How can an antibody grip a surface that mixes acidic and basic side chains with aromatic rings and exposed backbone? Charges need suitable partners, and buried polar groups need hydrogen bonds. The target is a peptidoglycan binding-like domain-containing protein from Actinomadura craniellae, and the binder is an antibody Fv.

Target sequence: MWQYILYADNNMLWSEVDCVFGGGTAAATRQWQRAEGLTADGVVGPNTRGRADNYLAANGTAVTYFGATGTLSFTRSSGAGYYYYNGIRITYNRSGGTLPGC

Starting binder: VH: QVQLQETGGGLVQPGASMKLSCKASGFDLDDYNMYWVRQRPGQGLEWVAWIYAYSDTTDYNDKVKGRATITRDTSSNTAYLQMSSLTSEDTAVYYCARLGNNESYWGQGTTVTVSS VL: DIVLTQTPLTLPVSPGQRATISCRASQSLLRRNKNFLQWYQQKPGQPPKLLVYWGSNLASGVPARFSGSGSGTDFTLTIHPVEPEDFATYFCQQSDELSRTFGGGTKLEIK

A model of the two together, with the target as the first chain:
């Protein structure tokens, strides 16, 4: 999910979305954090995720992210900490790890 | 349907400790940031603590920092607030809440009275 | 913490009239095109109820007589016409930080 948010907010190209939190993701995260007036440490902590969550609107299990370049529609899983994008299971934060089908 | 229910309030002595519970139903508690918010008699709302979704990361209002602990138990779908060294300043209705952007869910509150 | 200052503290109005409640933030709550400010209604013995999110969006089930306006640091809740069930206390709340802070409240009273 985080890389999709970086993409939707024009900090990462779609071709760069690999579901791996590496140096490129950290650099894009620092750009995002600077744009949002946060400490640009490249780490998705509570303040960074909390700021991104402020652009979400929920309607049941449907969750819309209002990005700078457009919207993303996710479906929230119950109890497992997973989101779905176009039916593909993803994780929001780095502790959920890299998953197939990001 | 989303519901939150606080328990554990009551009359306590100054210097004692308390543990409040917040039972959640209709959603998984570890999917959302959870808050404790209190309201002193005749006063406004004051955040006490929050716990971040999917982690043990927490933060506290300066007035309770060092004597408050927010936790959650995913197996029972229950959040907790423990506070020690209680004073009359801690007398309030304590709410647990899920504070989203376009959706907000609050419990009915539990009253803690610290006798002076 | 972000300080929210509400005025007035008490607002006497008659049913059918317009009520206007102000909230001023200690820093801008505007990010992109969204203001991270909410309005809540609270009746005695009840938890707060969300009325407005993102400064101006009505929450689900909230009557159209409620409206939020303003941007950046200055926000307004308007109730028109005031109905008998609207006599309650109103709070603004910021969501720019995880540490949610609230205004001191405005008590809407029957005149």
């Amino acid at each position: 999910m985080w890389q999709y948010i970086l993409y939707a907010d024009n900090n990462m190209l779609w071709s760069e979305v690999d579901c791996v939190f590496g140096g490129g993701t950290a650099a894009a995260t620092r750009q995002w954090q600077r744009a949002e007036g946060l400490t640009a440490d490249g780490v998705v902590g509570p303040n960074t995720r909390g700021r991104a969550d402020n652009y979400l609107a929920a309607n049941g299990t449907a969750v819309t992210y209002f990005g700078a370049t457009g919207t993303l529609s996710f479906t929230r899983s119950s109890g497992a900490g997973y989101y779905y994008y176009n039916g593909i299971r993803i994780t929001y934060n780095r502790s959920g790890g890299t998953l197939p089908g990001c | 349907q989303v519901q939150l229910q606080e328990t554990g309030g009551g009359l306590v002595q100054p210097g004692a400790s308390m543990k409040l519970s917040c039972k959640a139903s209709g959603f998984d508690l570890d999917d959302y940031n959870m808050y404790w918010v209190r309201q002193r008699p005749g006063q406004g709302l004051e955040w006490v603590a929050w716990i971040y979704a999917y982690s043990d990361t927490t933060d506290y209002n300066d007035k309770v920092k060092g004597r408050a602990t927010i936790t959650r138990d995913t197996s029972s779908n229950t959040a907790y607030l423990q506070m020690s060294s209680l004073t009359s300043e801690d007398t309030a209705v304590y709410y647990c809440a899920r504070l989203g952007n376009n959706e907000s869910y609050w419990g009915q509150g539990t009253t803690v009275t610290v006798s002076s | 913490d972000i300080v929210l200052t509400q005025t007035p503290l008490t607002l006497p109005v008659s049913p059918g009239q317009r009520a206007t409640i102000s909230c001023r933030a200690s820093q801008s709550l505007l990010r992109r095109n969204k203001n991270f400010l909410q309005w809540y209604q609270q009746k005695p013995g009840q938890p707060p109820k969300l009325l407005v999110y993102w400064g101006s969006n009505l929450a689900s089930g909230v009557p159209a007589r409620f409206s939020g306006s303003g941007s950046g640091t200055d926000f307004t809740l308007t109730i028109h016409p005031v109905e008998p069930e609207d006599f309650a206390t109103y709070f603004c709340q910021q969501s720019d930080e995880l540490s949610r802070t609230f205004g001191g409240g405005t008590k809407l009273e029957i005149k």

All structures and outcomes here come from computation, and none from experiment. HC and LC mark the binder's heavy and light chains, each numbered sequentially; residues with neither label belong to the target. Every mutant is built on, and compared with, the best design so far.

Problem: HC T57, in CDR-H2, rests on P46. Which is predicted to bind more tightly, the HC T57→P mutant or the starting design?

Solution: Neither; they look equivalent. Proline keeps the contact, so the threonine hydroxyl seems dispensable. The edit is not kept.

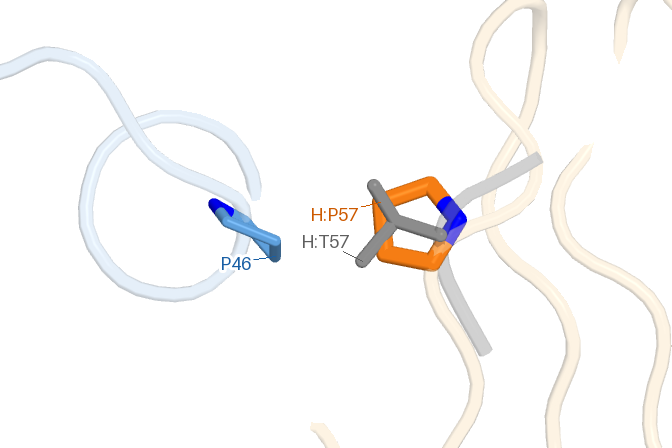
HC T57→P beside P46, with the old side chain gray, the new one orange and target residues blue. These views use one predicted model apiece and draw its polar contacts as dashes; the text counts only contacts that most of the models share.

Problem: HC N101 (CDR-H3) hydrogen-bonds to the backbone of D53, N54 and L56, while LC S95 (CDR-L3) bonds to N54 through its own backbone. Would HC N101→S with LC S95→H be expected to bind less well?

Solution: No, far better, and both edits are carried forward. Serine keeps the L56 bond and packs on N54, while histidine adds packing and another hydrogen bond to N54. Enclosing N54 more fully may help, though neither edit is tested alone.

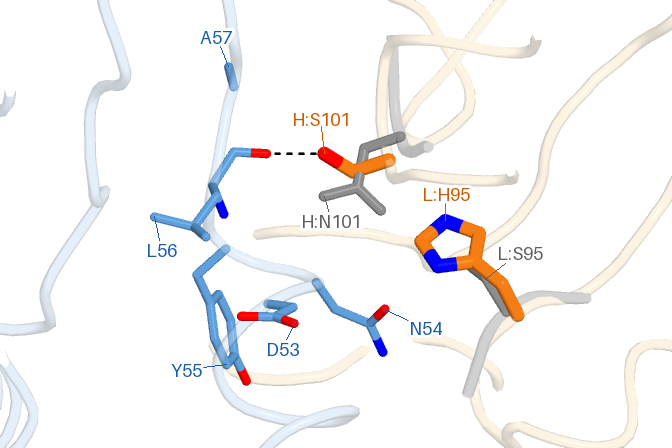
HC N101→S and LC S95→H with D53, N54, Y55 and L56.

Problem: In CDR-H2, HC A53 grazes R49 and R94, while HC Y54 hydrogen-bonds to R49 and packs against R49, Y92 and R94. Is HC A53→L with HC Y54→R harmful or helpful?

Solution: Very harmful, the prediction says. Leucine reaches R49, but arginine only brushes G81. Trading a well-packed ring for a positive charge near target arginines is a plausible cause.

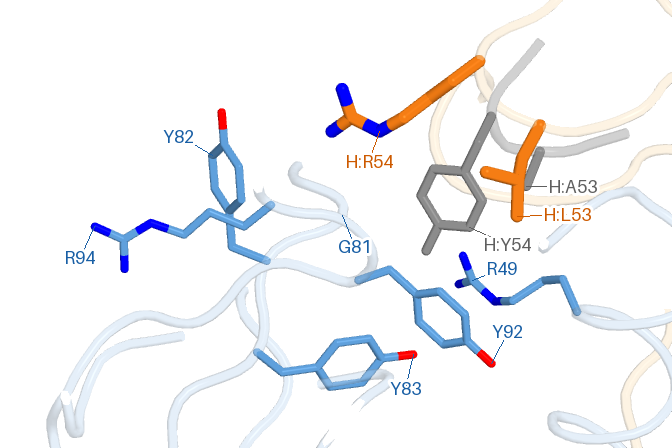
HC A53→L and HC Y54→R with R49, Y92 and R94.

Problem: HC S101 touches N54 and bonds to the L56 backbone; LC E97 has no steady contact. What would you anticipate from HC S101→N with LC E97→D?

Solution: A decline in predicted binding. Asparagine keeps the L56 bond but loses the N54 packing, and aspartate makes no steady contact. The smaller serine may fit better, although the second edit clouds that inference.

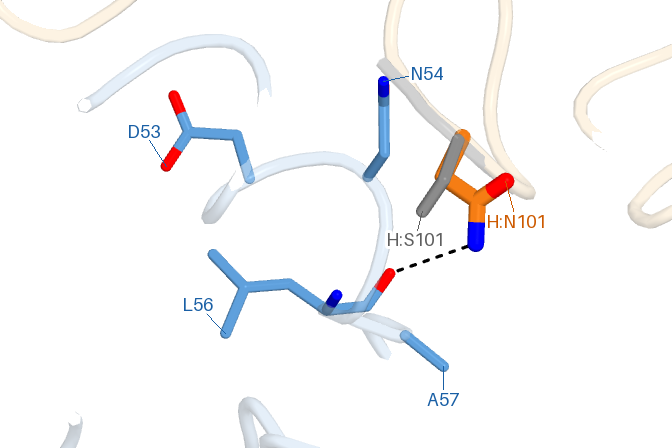
HC S101→N with D53, N54, L56 and A57.

Problem: HC E103 (CDR-H3) lies against A58, and LC K34 (CDR-L1) against F66. Does HC E103→M with LC K34→W make the modelled association less stable?

Solution: Yes. Methionine covers L56, A57, A58 and V63, and tryptophan covers Y55 and F66, but CDR-H1 loses hydrogen bonds to G81 and R76. The added hydrophobic contact may not repay that rearrangement.

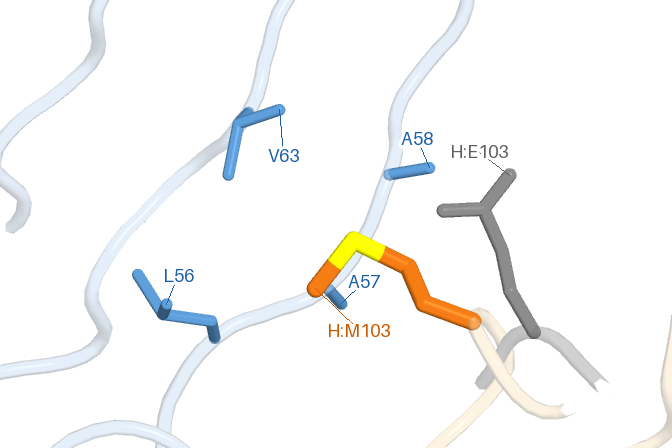
HC E103→M with L56, A57, A58 and V63.

Problem: LC R32, in CDR-L1, forms salt bridges with D9 and E36 and leans on Y55. Which should the model favor, the LC R32→E mutant or the best design so far?

Solution: The best design so far, by a wide margin. Glutamate still touches Y55 but faces two carboxylates, so repulsion probably replaces attraction.

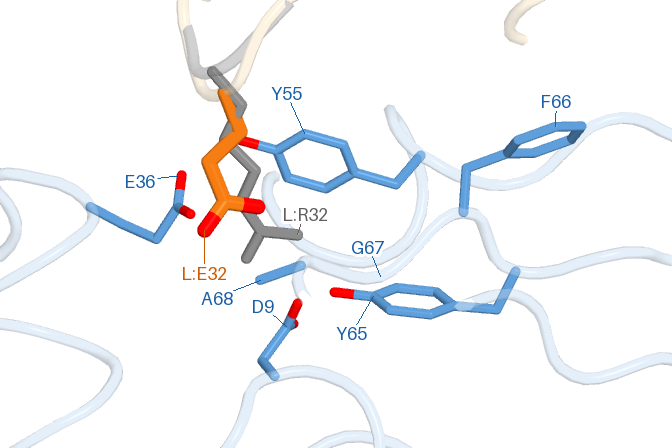
LC R32→E with D9, E36 and Y55.

Problem: HC D30 (CDR-H1) has no steady contact, and HC E103 touches A58. Would HC D30→G with HC E103→L be expected to bind less well?

Solution: Yes, much less well. Leucine covers the same patch as methionine, and CDR-H1 again loses contacts with G79 and G81. Glycine may loosen that loop, or the lost negative charges may matter.

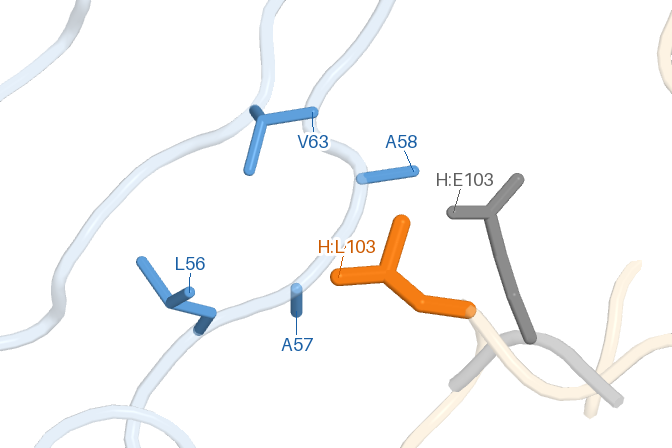
HC E103→L with L56, A57, A58 and V63.

Problem: LC R32 bridges D9 and E36, and nearby LC F36 packs against N54 and Y55. Is LC R32→K with LC F36→L harmful or helpful?

Solution: Strongly harmful to predicted binding. Lysine keeps the D9 bridge and bonds to Y65 but loses E36, while leucine loses Y55. Arginine's broad charged group and phenylalanine's flat ring may both matter.

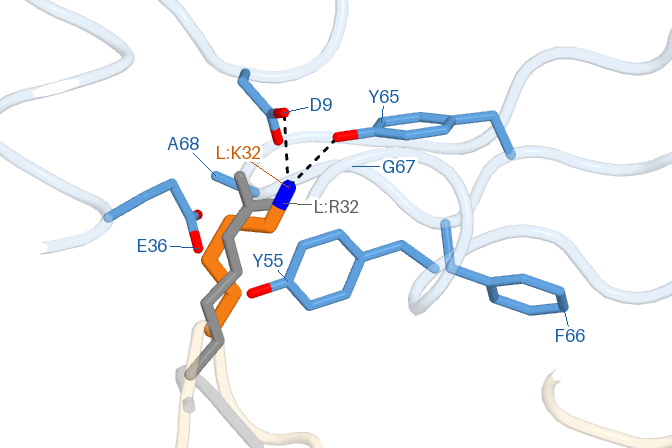
LC R32→K with D9, E36, Y55 and Y65.

Problem: HC Y52 (CDR-H2) lies across G45, P46 and R49, and LC F36 across N54 and Y55. What would you anticipate from HC Y52→R with LC F36→T?

Solution: A steep predicted decline. The mutant cannot be placed reliably on the target, so its contacts are unknown. Removing two aromatic supports at once may be too much.

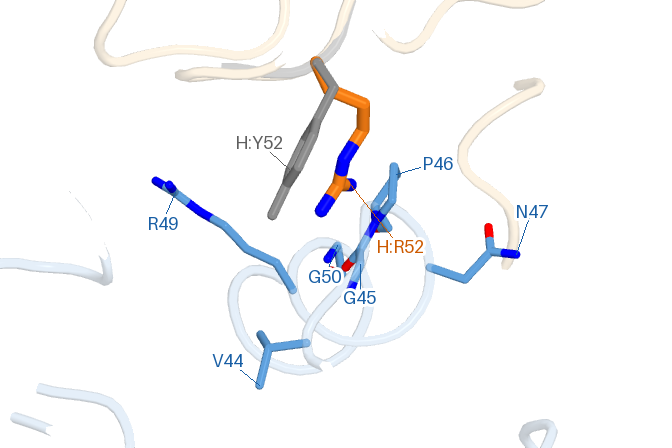
HC Y52→R overlaid on the earlier pose, with G45, P46 and R49.

Problem: LC L98, in CDR-L3, sits against P46. Does LC L98→F make the modelled association less stable?

Solution: Yes. The ring meets G50 instead of P46, suggesting that leucine's shape better suits this spot.

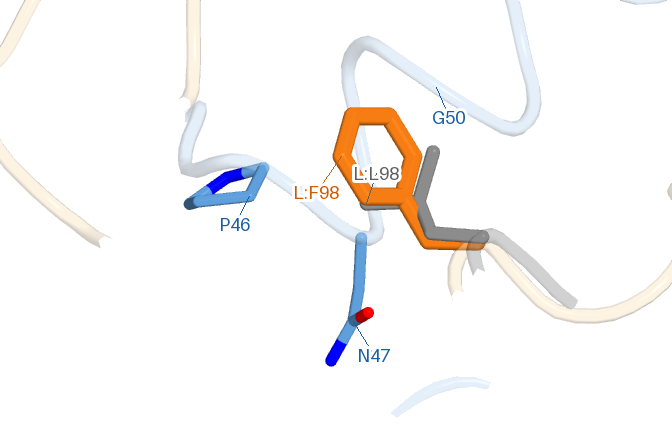
LC L98→F with P46, N47 and G50.

Problem: HC E103 touches A58, and LC F36 touches N54 and Y55. Which is predicted to bind more tightly, the mutant with HC E103→A and LC F36→L or the best design so far?

Solution: The best design so far, by a long way. Alanine makes no steady contact, and leucine again misses Y55. Either loss could be responsible.

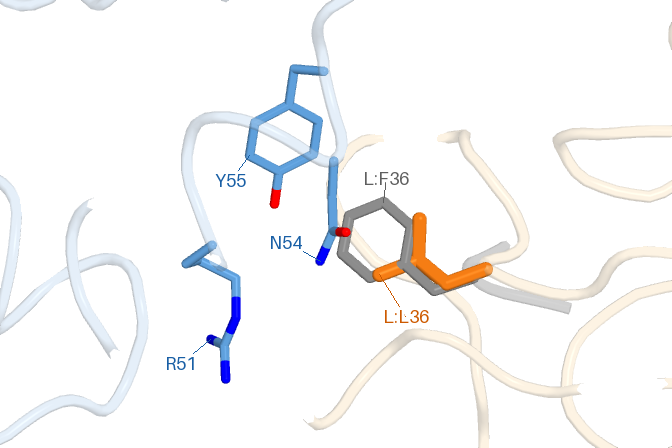
LC F36→L with R51, N54 and Y55.

Problem: HC D31 (CDR-H1) hydrogen-bonds to the G81 backbone, and HC T57 touches P46. Would HC D31→W with HC T57→P be expected to bind less well?

Solution: No, about as well, and neither edit is kept. Proline stays on P46. Tryptophan packs along A80, G81 and Y82 and bonds to R49 and A80, but HC Y32 loses R76, so gains and losses may cancel.

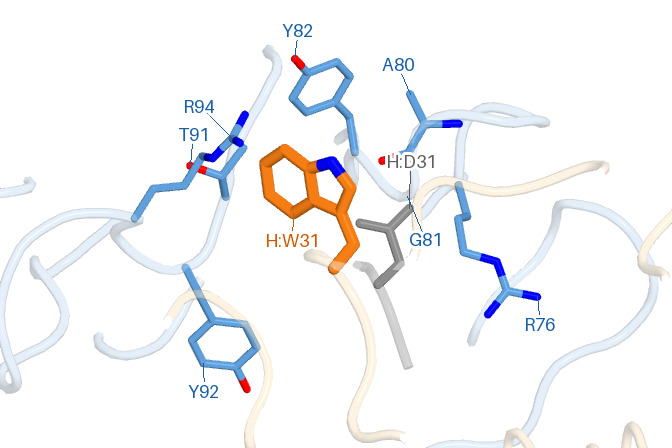
HC D31→W with R76, A80, G81 and Y82.

Problem: HC Y54 bonds to R49 and packs against R49, Y92 and R94, while LC L98 touches P46. Is HC Y54→F with LC L98→P harmful or helpful?

Solution: Harmful, according to the model. Phenylalanine touches R49 and G81 but lacks the hydrogen bond, and proline merely grazes N47. Both the missing hydroxyl and the lost P46 contact could contribute.

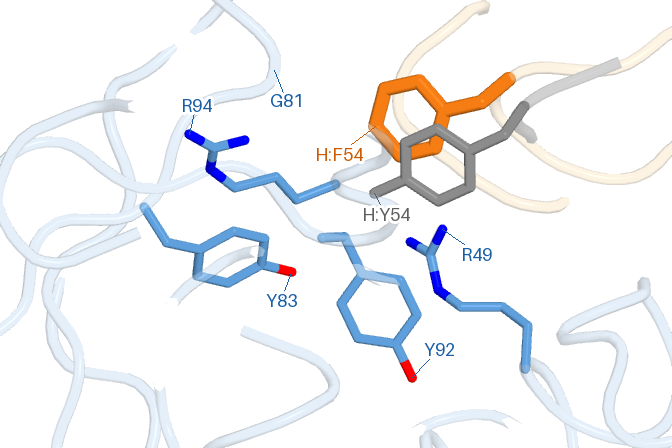
HC Y54→F with R49, G81, Y92 and R94.

Problem: HC Y32, in CDR-H1, packs against R76 and hydrogen-bonds to it. What would you anticipate from HC Y32→E?

Solution: An improvement in predicted binding, and the edit is carried forward. Glutamate packs on G81, HC D31 bonds through its backbone to R49, and HC V2 meets G79. Negative charge may suit this arginine-rich area, but the new glutamate forms no salt bridge, so the contacts explain the gain only partly.

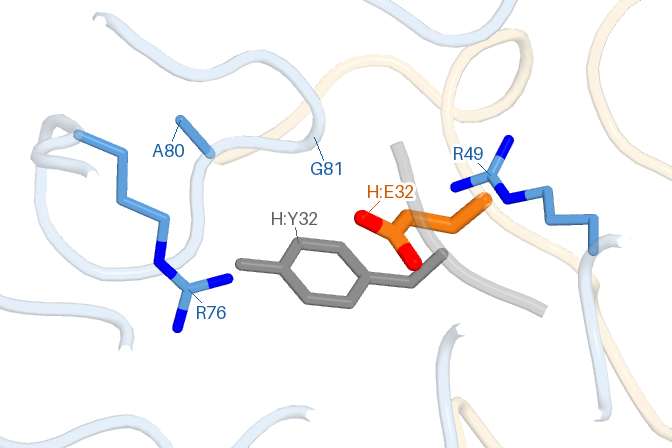
HC Y32→E with R49, R76, A80 and G81.

Problem: HC Y52 now bonds to the V44 and G45 backbone besides packing on G45, P46 and R49; LC F36 touches R51, N54 and Y55. Does HC Y52→N with LC F36→Y make the modelled association less stable?

Solution: Yes, far less stable, and no trustworthy pose emerges. Asparagine may be too small to replace the ring, or the added hydroxyl on the light chain may not fit.

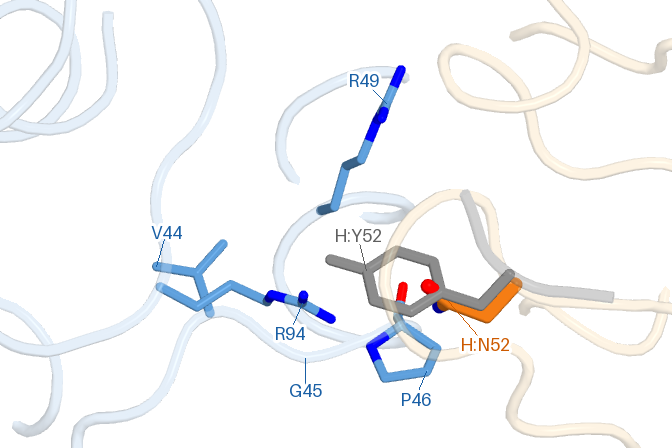
HC Y52→N overlaid on the earlier pose, with V44, G45, P46 and R49.

Problem: HC Y54 now rests on Y92. Which should the model favor, the HC Y54→R mutant or the best design so far?

Solution: The best design so far. Arginine finds no steady partner, and neighboring contacts with V44, G79 and G81 disappear. This single edit supports a preference for tyrosine here.

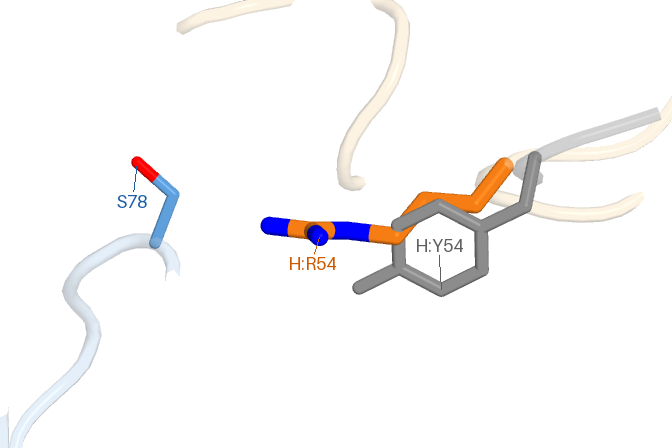
HC Y54→R near S78, with the earlier binder overlaid on the new pose.

Problem: HC Y52 holds V44, G45, P46 and R49, and HC Y54 touches Y92. Would HC Y52→M with HC Y54→I be expected to bind less well?

Solution: Yes, much less well. Methionine keeps P46 and R49 but loses the backbone bonds, and isoleucine only skims Y82 and R89. HC E32 gains a salt bridge to R76, which apparently cannot replace the two tyrosines.

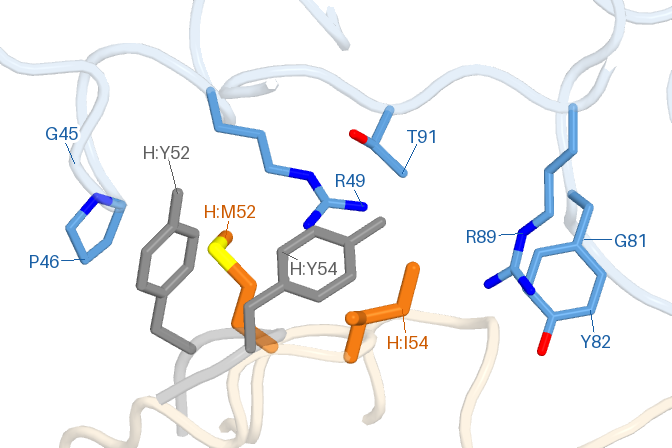
HC Y52→M and HC Y54→I with G45, P46, R49 and Y82.

The best design overall carries HC Y32→E, HC N101→S and LC S95→H. It is predicted to bind far better than the start, with moderate confidence in its interface.

Final binder: VH: QVQLQETGGGLVQPGASMKLSCKASGFDLDDENMYWVRQRPGQGLEWVAWIYAYSDTTDYNDKVKGRATITRDTSSNTAYLQMSSLTSEDTAVYYCARLGSNESYWGQGTTVTVSS VL: DIVLTQTPLTLPVSPGQRATISCRASQSLLRRNKNFLQWYQQKPGQPPKLLVYWGSNLASGVPARFSGSGSGTDFTLTIHPVEPEDFATYFCQQHDELSRTFGGGTKLEIK

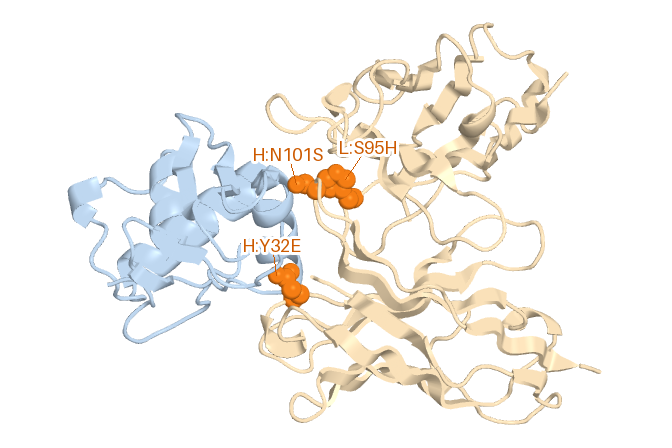
The whole final complex, with the target pale blue, the binder pale orange and the changed side chains as orange spheres.

The predictions favor arginine at LC 32 to span D9 and E36, and serine at HC 101 together with histidine at LC 95 around N54. Near P46, R49 and Y92, they favor tyrosines at HC 52 and HC 54 and leucine at LC 98. Glutamate is preferred at HC 32. Phenylalanine at LC 36 against Y55, and glutamate at HC 103, which bridges to R76 in the final model, also look worth keeping, though each is only ever changed alongside another residue. LC W54 on the N54–A57 stretch and LC D96 paired with R51 contribute contacts but remain untested.

The predictions argue against an acid facing D9 and E36, arginine at HC 54, phenylalanine at LC 98, and stripping aromatic rings from CDR-H2. Extra hydrophobic contact around A58 brings no predicted gain in the combinations tried.